# Substitutions in an antibody Fv designed against a Pseudomonas type III effector

Target, a type III effector from Pseudomonas: MPIDSSRYLNASTQNFHSYANKYQDIAPTSQSTTGSWTSHPSGSSYAAKDYPKLPNTKERDLDAELHLAGWATTPRTRTATVTNVKKPEDLNIAKTPNTITKFVVTRDGQMAIANISKDVAPKMISHPATAELGVGAGQSNNIVSAGYLKQTMTGRTHLSNTSGHYLPTKENMRPAQDYLEKIGVKSTKSQLGVF

Starting Fv (each chain numbered sequentially, with H: and L: marking heavy- and light-chain residues and target residues left unprefixed): VH: QVQLQQSGPRLVRPSQTLSLTCAISGDSVSNYLASWSWIRQSPSRGLEWLGRTNPDSPRGNEYAVSVKSRITVNPDTSRNQFTLQLNSVTPEDTALYYCARQSLDDSDPDFYYWGQGTLVTVSS VL: QSALTQPASVSGSPGQSITISCTGTSSVVEYLGVLTWYQQHPDKAPKVLLYYVSERPSGVSSRFSGSKSGNTASLTISGLQAEDQADYHCSSLDSSRLRVFGGGTKLTVL

Structure prediction before any mutation:
């Protein structure tokens, strides 16, 4: 049976298919390591799975948000970049002038960021779209932390609990700080705009 | 509840500098999640974006090509305002000048907050 | 000489639907996905009607809708009302990511 082409025939649907294909190529992984570190009696490390999930309060918008994100991340427009953060250097893009940076942390222990040009509006890549493009399919429903970040020239990362989708509290920055600490990045919670 | 209040002279002579100020209430000019622009409007050119200040970095200010050699947009954090300076004006700079805020978070779209407008006439 | 071209004027009668076009040159076509429509009444600052082609801010009537096809974006106003009489501007980015505006369209409600 052919796919329902009525949804995918207009010109804007072509960009939607483009990033959906990228998403399939990245394939989500919930197993970055064999789970030897969970449940250790030492209590010295917390896994992202130990934190409560933040529901996406705008889940019905995801289809349109992924369409927009596909356009924004094409190489020719270069208005936004989505990065899976594995090492400190992956955060260097957050130092870029005239940009903002969104972050998400998934319950399976991954972090993704979207670096977005200030020349465009912030909904270009939503927090859910950051998870889907940077981590994998379905990961927008698997979030334990979300917000905005800025990296100072001294290498410190400032986190703000701002998301219209996930409505995080300041306490919900903890999973992101734990992840950054694990990869050797110092972080603080701050009020954006005046840090 | 962001409000932008403009001030500055309404008559400027050719070759002088046009200077306008936009005072901000309900937000900070240093807000990382906002961008602060000047936009003008004339019958011959319509709406024309002139430039912005970027609170992340002074080196990150951006200006329209048409005015780039003559324009400066500066933040003033102590007074919570930003300014336009346009040097060497000619009668073709006669326009209605607006300041505007672009939100960079989810709160408001694009240029949602505008100043009241200042009609600047450049004539002898 | 705008990179975004709009008709100078459009008219319609109350209750009709009208469409205002905004056509981009090659310098803006790749950025039409971030196109914003502004409504401007006399002596007032522009007001956002639609952003990202078709998204409505809170408080904007569903009578206003947007679409794009190829290098053209369209604003459609259904159920035209007297208060819709205003200027309408489209805006996007050029290839250098600088903000550009269309020349504006004057809508007259007959």
């Amino acid at each position: 049976m052919p796919i329902d082409s009525s949804r995918y025939l207009n010109a804007s649907t072509q960009n939607f298919h483009s990033y959906a294909n990228k998403y399939q190529d990245i394939a989500p992984t919930s197993q970055s390591t064999t789970g030897s570190w969970t449940s250790h009696p030492s209590g010295s490390s917390y896994a992202a799975k130990d934190y409560p999930k933040l529901p996406n309060t705008k889940e019905r918008d995801l289809d349109a948000e992924l369409h927009l994100a596909g356009w924004a991340t094409t190489p020719r427009t270069r208005t936004a970049t989505v990065t899976n953060v594995k090492k400190p250097e992956d955060l260097n893009i957050a130092k870029t002038p005239n940009t903002i940076t969104k972050f998400v942390v998934t319950r399976d222990g991954q972090m993704a960021i979207a670096n977005i040009s200030k020349d465009v509006a912030p909904k270009m890549i939503s927090h859910p779209a950051t998870a889907e493009l940077g981590v994998g399919a379905g990961q927008s429903n698997n979030i334990v932390s979300a917000g905005y970040l800025k990296q100072t020239m001294t290498g410190r990362t400032h986190l703000s609990n701002t998301s219209g989708h996930y409505l995080p509290t300041k306490e919900n920055m903890r999973p992101a700080q734990d992840y950054l600490e694990k990869i050797g990045v110092k972080s603080t919670k701050s009020q954006l705009g005046v840090f | 509840q962001v409000q932008l209040q403009q001030s500055g002279p309404r008559l400027v002579r050719p070759s002088q500098t046009l200077s306008l100020t936009c005072a901000i209430s309900g937000d900070s000019v240093s807000n990382y999640l906002a961008s602060w622009s000047w936009i003008r409007q004339s019958p011959s050119r319509g709406l024309e974006w002139l430039g912005r200040t970027n609170p992340d970095s002074p080196r990150g200010n951006e200006y329209a090509v048409s005015v780039k050699s003559r324009i400066t947009v500066n933040p003033d954090t102590s007074r919570n305002q930003f300014t336009l300076q346009l040097n060497s004006v000619t009668p073709e700079d006669t326009a209605l000048y607006y300041c505007a805020r672009q939100s960079l978070d989810d709160s408001d779209p694009d240029f949602y907050y505008w100043g009241q407008g200042t009609l600047v006439t450049v004539s002898s | 000489q705008s990179a975004l071209t709009q008709p100078a004027s459009v008219s319609g009668s109350p209750g009709q639907s009208i469409t205002i076009s905004c056509t981009g040159t090659s310098s803006v076509v790749e950025y039409l996905g971030v196109l914003t429509w502004y409504q401007q009444h006399p002596d007032k600052a522009p007001k956002v009607l639609l952003y990202y082609v078709s998204e409505r801010p809170s408080g904007v009537s569903s009578r206003f809708s947007g679409s794009k096809s190829g290098n053209t974006a369209s604003l459609t106003i259904s159920g035209l009302q007297a208060e819709d009489q205003a200027d309408y501007h489209c805006s996007s980015l050029d290839s250098s990511r600088l903000r550009v505006f269309g020349g504006g369209t004057k809508l007259t409600v007959l």

All structures and affinity changes described here were predicted by computation, and none was measured.

(1) The first mutant carried H:Q102R in CDR-H3, where the glutamine had only grazed Val120 and Ala121. Predicted affinity increased over the starting Fv, and the mutant became the current lead. In a shifted pose, H:Arg102 lay against Asp119 and hydrogen-bonded to the backbone of Lys118 and Asp119, while L:Val34 gained contact with Val120. The longer side chain probably brought its hydrogen-bond donors within reach of this target loop, and its positive charge may have suited the nearby aspartate.

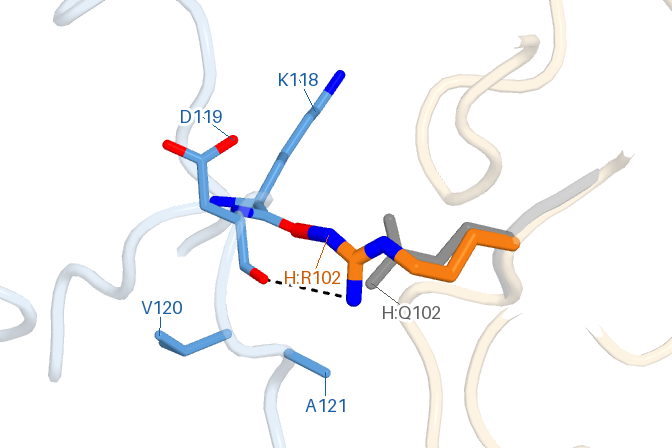
H:Q102R beside target residues Lys118 to Ala121, with the old side chain in gray, the new one in orange and target residues in blue. Dashes in these pictures mark polar contacts in a single prediction; some don't hold up in repeat predictions, and the text doesn't count them.

(2) L:G33I added a side chain to a CDR-L1 position that had made no stable contact with the target. The result was a large increase in predicted affinity, and the substitution was carried forward. L:Ile33 rested against the helical residues Leu68 and Trp71, and H:Arg102 gained a hydrogen bond to the Ala121 backbone. Burial of a hydrophobic patch that glycine could not cover was the likely source of the gain.

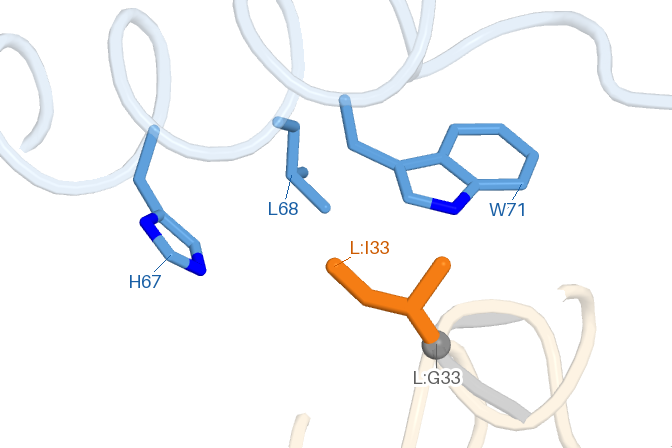
L:G33I with target residues His67, Leu68 and Trp71.

(3) H:D106K reversed the charge of a CDR-H3 aspartate that had been in marginal contact with Lys102, Pro122, Lys123, Tyr148 and His165. Predicted affinity decreased, so the current lead was kept. The Fv adopted a different pose, in which H:Lys106 met Gly70 and hydrogen-bonded to Thr73. Repulsion from Lys102 and Lys123 may have made the original site unsuitable for another positive charge.

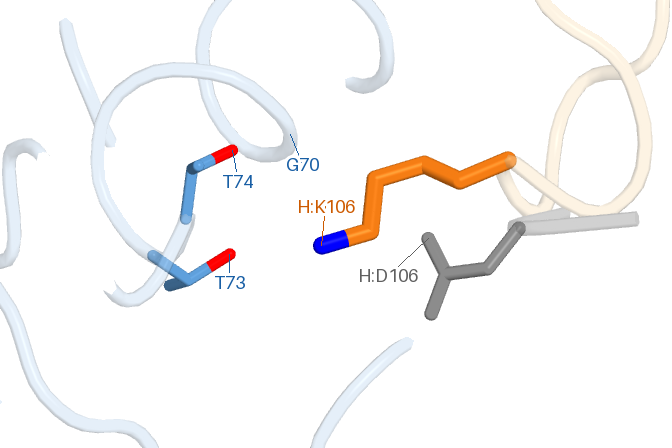
H:D106K with target residues Gly70, Thr73 and Thr74.

(4) In H:L104F, an aromatic ring replaced the CDR-H3 leucine that had sat among Ile100, Lys118 and Ala121. This lowered predicted affinity, and leucine was retained. H:Phe104 still touched Lys118 and reached Pro122, but lost Ile100 and Ala121. As the pose shifted, H:Tyr32 also lost its hydrogen bond to the Leu149 backbone. The rigid ring probably fitted this space less well than the smaller, branched leucine.

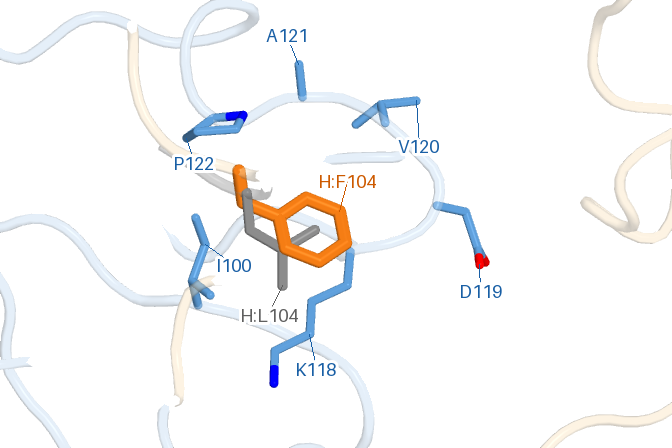
H:L104F with target residues Ile100 and Lys118 to Pro122.

(5) L:R99H altered a CDR-L3 arginine that had hydrogen-bonded to the backbone of Asp119. A decrease in predicted affinity followed, and the mutant was set aside. The histidine only brushed Asp119, and in the shifted pose H:Leu104 lost contact with Ala121. Being shorter and mostly uncharged, histidine was presumably unable to reproduce the arginine's reach to the target backbone.

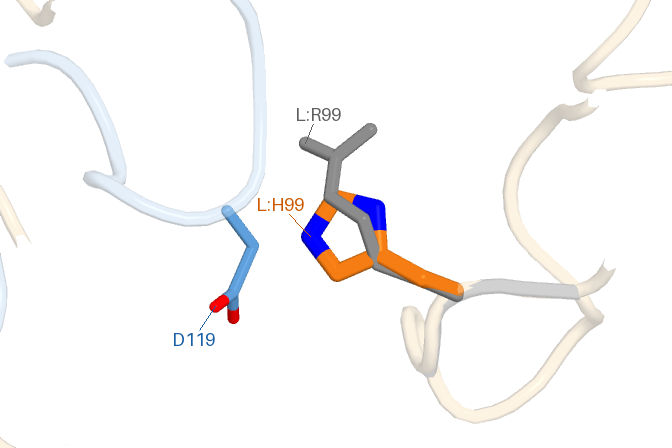
L:R99H with target residue Asp119.

(6) L:E55D shortened the CDR-L2 side chain that had formed a salt bridge with Lys123. Predicted affinity was essentially unchanged, and the current lead stood. L:Asp55 preserved the salt bridge, suggesting that the flexible lysine could accommodate a carboxylate at either length.

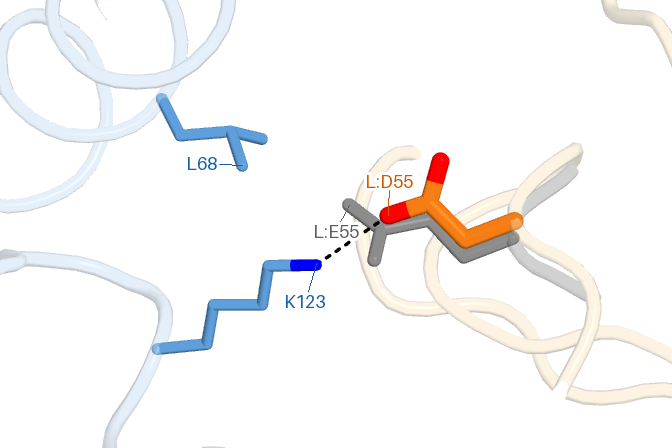
L:E55D with target residues Leu68 and Lys123.

(7) This mutant combined H:D105M in CDR-H3 with L:Y31S in CDR-L1. The aspartate had lain against Tyr148 and the tyrosine against Trp71. Predicted affinity decreased sharply, and neither substitution was kept. H:Met105 left Tyr148 and made only glancing contact with Pro122, whereas L:Ser31 remained against Trp71. The pose shifted, and the salt bridge between L:Glu30 and Arg76 was lost. Removing a negative charge from a loop near target lysines and shrinking an aromatic side chain could each have been costly, but their effects were not separated.

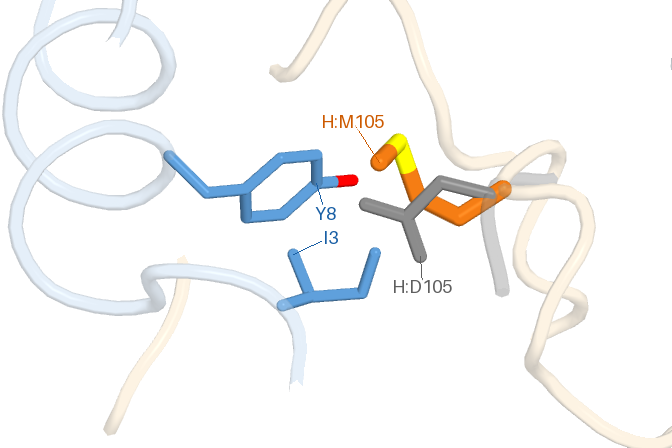
H:D105M with target residues Ile3 and Tyr8.

(8) H:L104W placed tryptophan where leucine had contacted Ile100, Lys118 and Ala121. Relative to the current lead, predicted affinity decreased, and the substitution was dropped. H:Trp104 touched Ile100, Lys118 and Pro122, but the pose shifted and both H:Leu33 and H:Asp105 lost contact with Tyr148. Together with the phenylalanine mutant, this suggested that a bulky aromatic group could be accommodated here only at the expense of neighboring contacts.

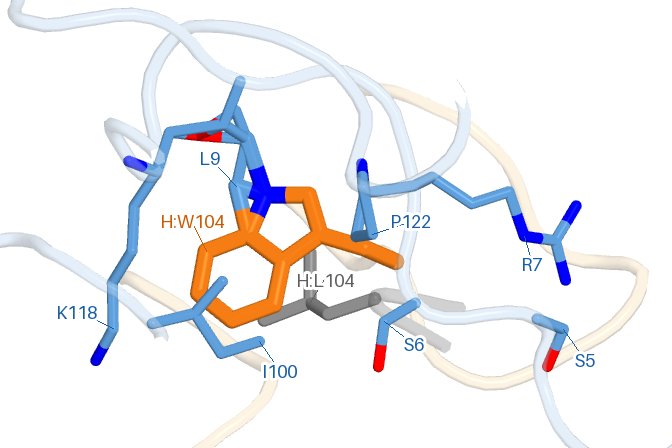
H:L104W with target residues including Ile100, Lys118 and Pro122.

(9) L:E30L removed the charge from a CDR-L1 glutamate that had rested against Arg76, formed a salt bridge with it and hydrogen-bonded to Trp71 through its own backbone. There was no appreciable change in predicted affinity, and glutamate stayed in the current lead. L:Leu30 kept the backbone hydrogen bond and lay along Arg76 and Thr77. The added nonpolar contact may have offset the missing salt bridge, or the bridge may have contributed little.

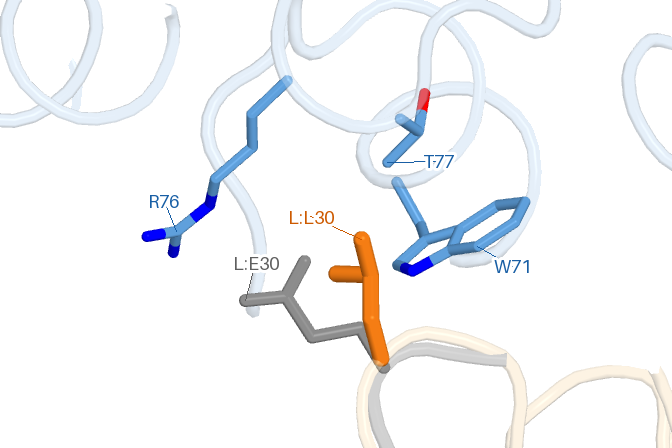
L:E30L with target residues Trp71, Arg76 and Thr77.

(10) L:I33F exchanged the isoleucine covering Leu68 and Trp71 for phenylalanine. Predicted affinity fell, so isoleucine was retained. The ring stayed in contact with Trp71 but met Ile3 and Ser5 in place of Leu68, and the framework residue L:Tyr51 lost contact with Lys123. Since glycine had also scored below isoleucine, the patch appeared to favor a medium-sized, branched side chain able to cover Leu68 and Trp71 together.

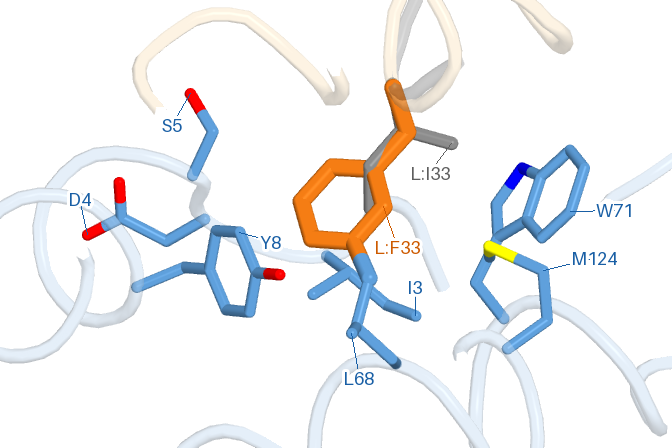
L:I33F with target residues including Ile3, Ser5, Leu68 and Trp71.

(11) H:N31I changed a CDR-H1 asparagine that had skimmed Leu192, Gly193 and Val194. The mutant roughly matched the current lead in predicted affinity and was not adopted. H:Ile31 settled against Gly193 and formed a main-chain hydrogen bond with it. The accompanying shift in pose brought L:Tyr52 onto Ala121 but broke its hydrogen bond to the Val120 backbone, so gains and losses may have balanced.

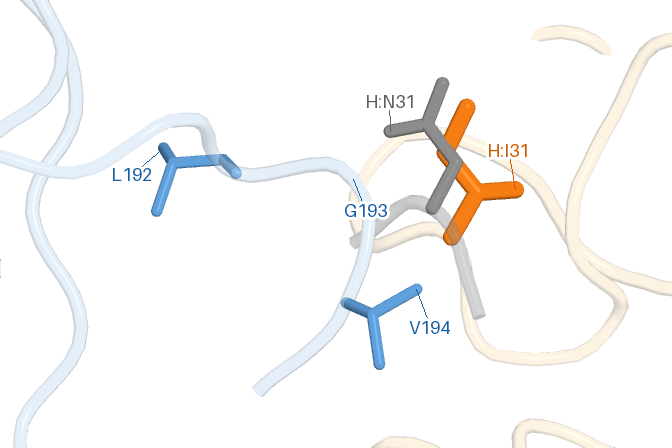
H:N31I with target residues Leu192, Gly193 and Val194.

(12) H:S103N and H:F111D were introduced together in CDR-H3. The serine had lightly touched Ala121 and Pro122, and the phenylalanine had made no persistent target contact. Predicted affinity increased, making this double mutant the current lead. Direct contacts did not explain the gain, since H:Asn103 only grazed Lys123 and H:Asp111 had no consistent partner on the target. The pose shifted, however, and in CDR-H2 both H:Ser57 and the backbone of H:Arg59 gained hydrogen bonds to Asn98, while CDR-H3 gave up some contacts with Ala121 and Tyr148. The benefit may therefore have come from reseating the Fv, and it could not be assigned to either substitution alone.

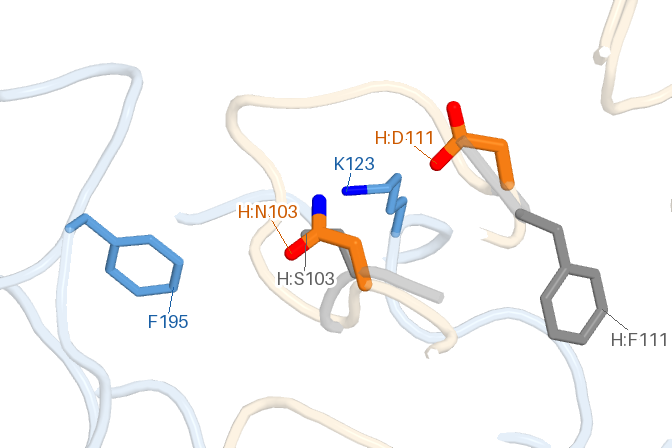
H:S103N and H:F111D with target residues Lys123 and Phe195.

(13) H:D106P replaced an aspartate that, in the current lead, formed a salt bridge with Lys102 and hydrogen-bonded to His127 and, through its own backbone, to Tyr148. The substitution decreased predicted affinity and was not kept. H:Pro106 made only faint contact with Lys102, Lys123 and Tyr148, and in the shifted pose H:Ser57 lost a hydrogen bond to Asn98. Proline lacks a backbone amide hydrogen and restricts loop geometry, either of which could have contributed. As lysine had also been unfavorable here, loss of the carboxylate was a plausible common cause.

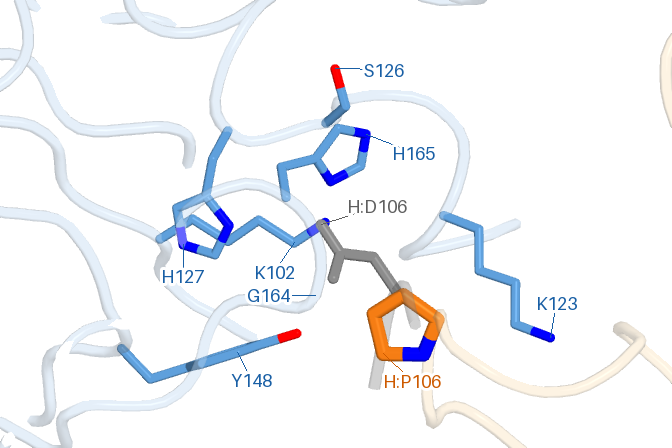
H:D106P with target residues including Lys102, Lys123, His127 and Tyr148.

(14) H:R59Y in CDR-H2 was paired with L:R97L in CDR-L3. The backbone of H:Arg59 had hydrogen-bonded to Asn98, and L:Arg97 had leaned on Val120. Predicted affinity was lower for the pair, and both arginines were retained. H:Tyr59 contacted Pro97 and L:Leu97 contacted Thr79, while the pose shifted and H:Ser57 lost its hold on Asn98. Disruption of the hydrogen bonds around Asn98 probably contributed, although the share of each substitution remained unknown.

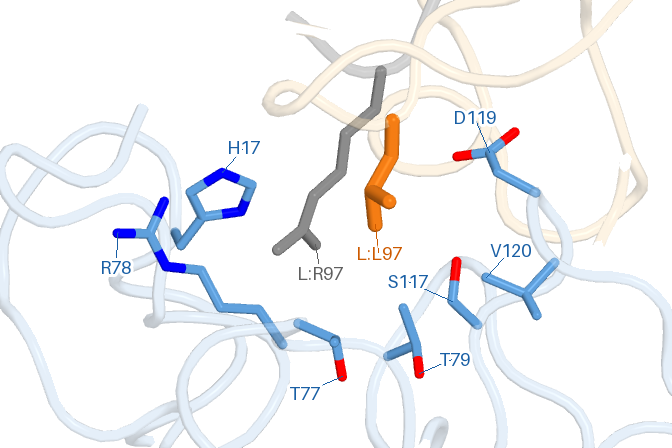
L:R97L with target residues including Arg78, Thr79, Asp119 and Val120.

(15) L:Y31F removed the hydroxyl from a CDR-L1 tyrosine that no longer made stable contact with the target. Predicted affinity remained about the same, leaving the current lead in place. L:Phe31 lay against Trp71 and Val120, a chemically suitable setting for a nonpolar ring. The contacts did not reveal why this brought no net gain.

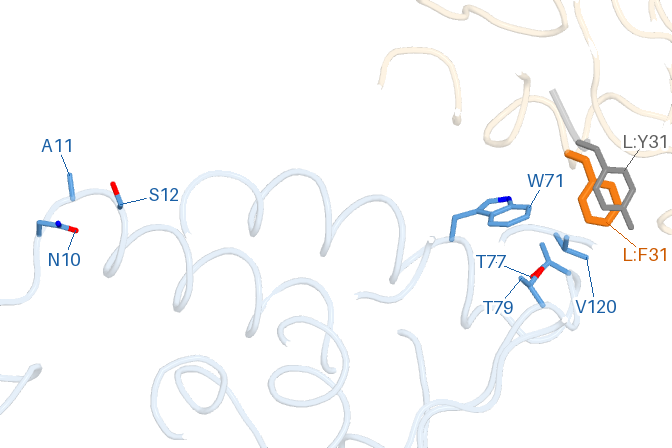
L:Y31F with target residues including Trp71, Thr77, Thr79 and Val120.

The best design overall was mutant 12, which carried H:Q102R, H:S103N, H:F111D and L:G33I. Its predicted affinity was far higher than that of the starting Fv, and its interface was modelled with confidence.

Final Fv: VH: QVQLQQSGPRLVRPSQTLSLTCAISGDSVSNYLASWSWIRQSPSRGLEWLGRTNPDSPRGNEYAVSVKSRITVNPDTSRNQFTLQLNSVTPEDTALYYCARRNLDDSDPDDYYWGQGTLVTVSS VL: QSALTQPASVSGSPGQSITISCTGTSSVVEYLIVLTWYQQHPDKAPKVLLYYVSERPSGVSSRFSGSKSGNTASLTISGLQAEDQADYHCSSLDSSRLRVFGGGTKLTVL

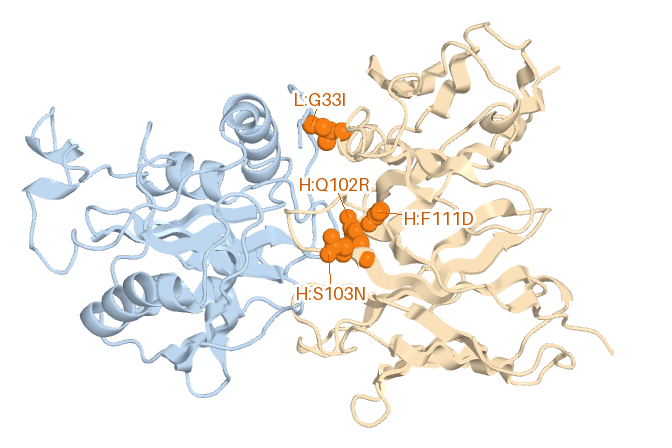
The whole final complex, with the target in pale blue, the Fv in pale orange and side chains that differ from the start as orange spheres.

Overall, the predictions favored a binder that hydrogen-bonded to the Lys118 to Met124 loop and covered the hydrophobic patch at Leu68 and Trp71. Arginine was preferred to shorter side chains at H:102 and L:99, apparently for its reach to the loop backbone. Medium-sized aliphatic residues suited the nonpolar sites, with isoleucine at L:33 and leucine at H:104. Acidic groups complemented the target's lysines, with aspartate at H:106 facing Lys102 and either aspartate or glutamate at L:55 near Lys123. In the final model, polar CDR-H2 residues also surrounded Asn98, H:Tyr32 lay among Ile100, Leu149, Lys150 and Leu192, and L:Tyr52 rested on Ala121, Lys123 and Met124, although neither tyrosine was varied.

The predictions disfavored aromatic bulk at H:104, glycine or phenylalanine at L:33, lysine or proline at H:106, and histidine at L:99. They also disfavored the combinations H:D105M with L:Y31S and H:R59Y with L:R97L. More hydrophobic residues at H:31, L:30 and L:31 were tolerated, but their new contacts did not raise predicted affinity.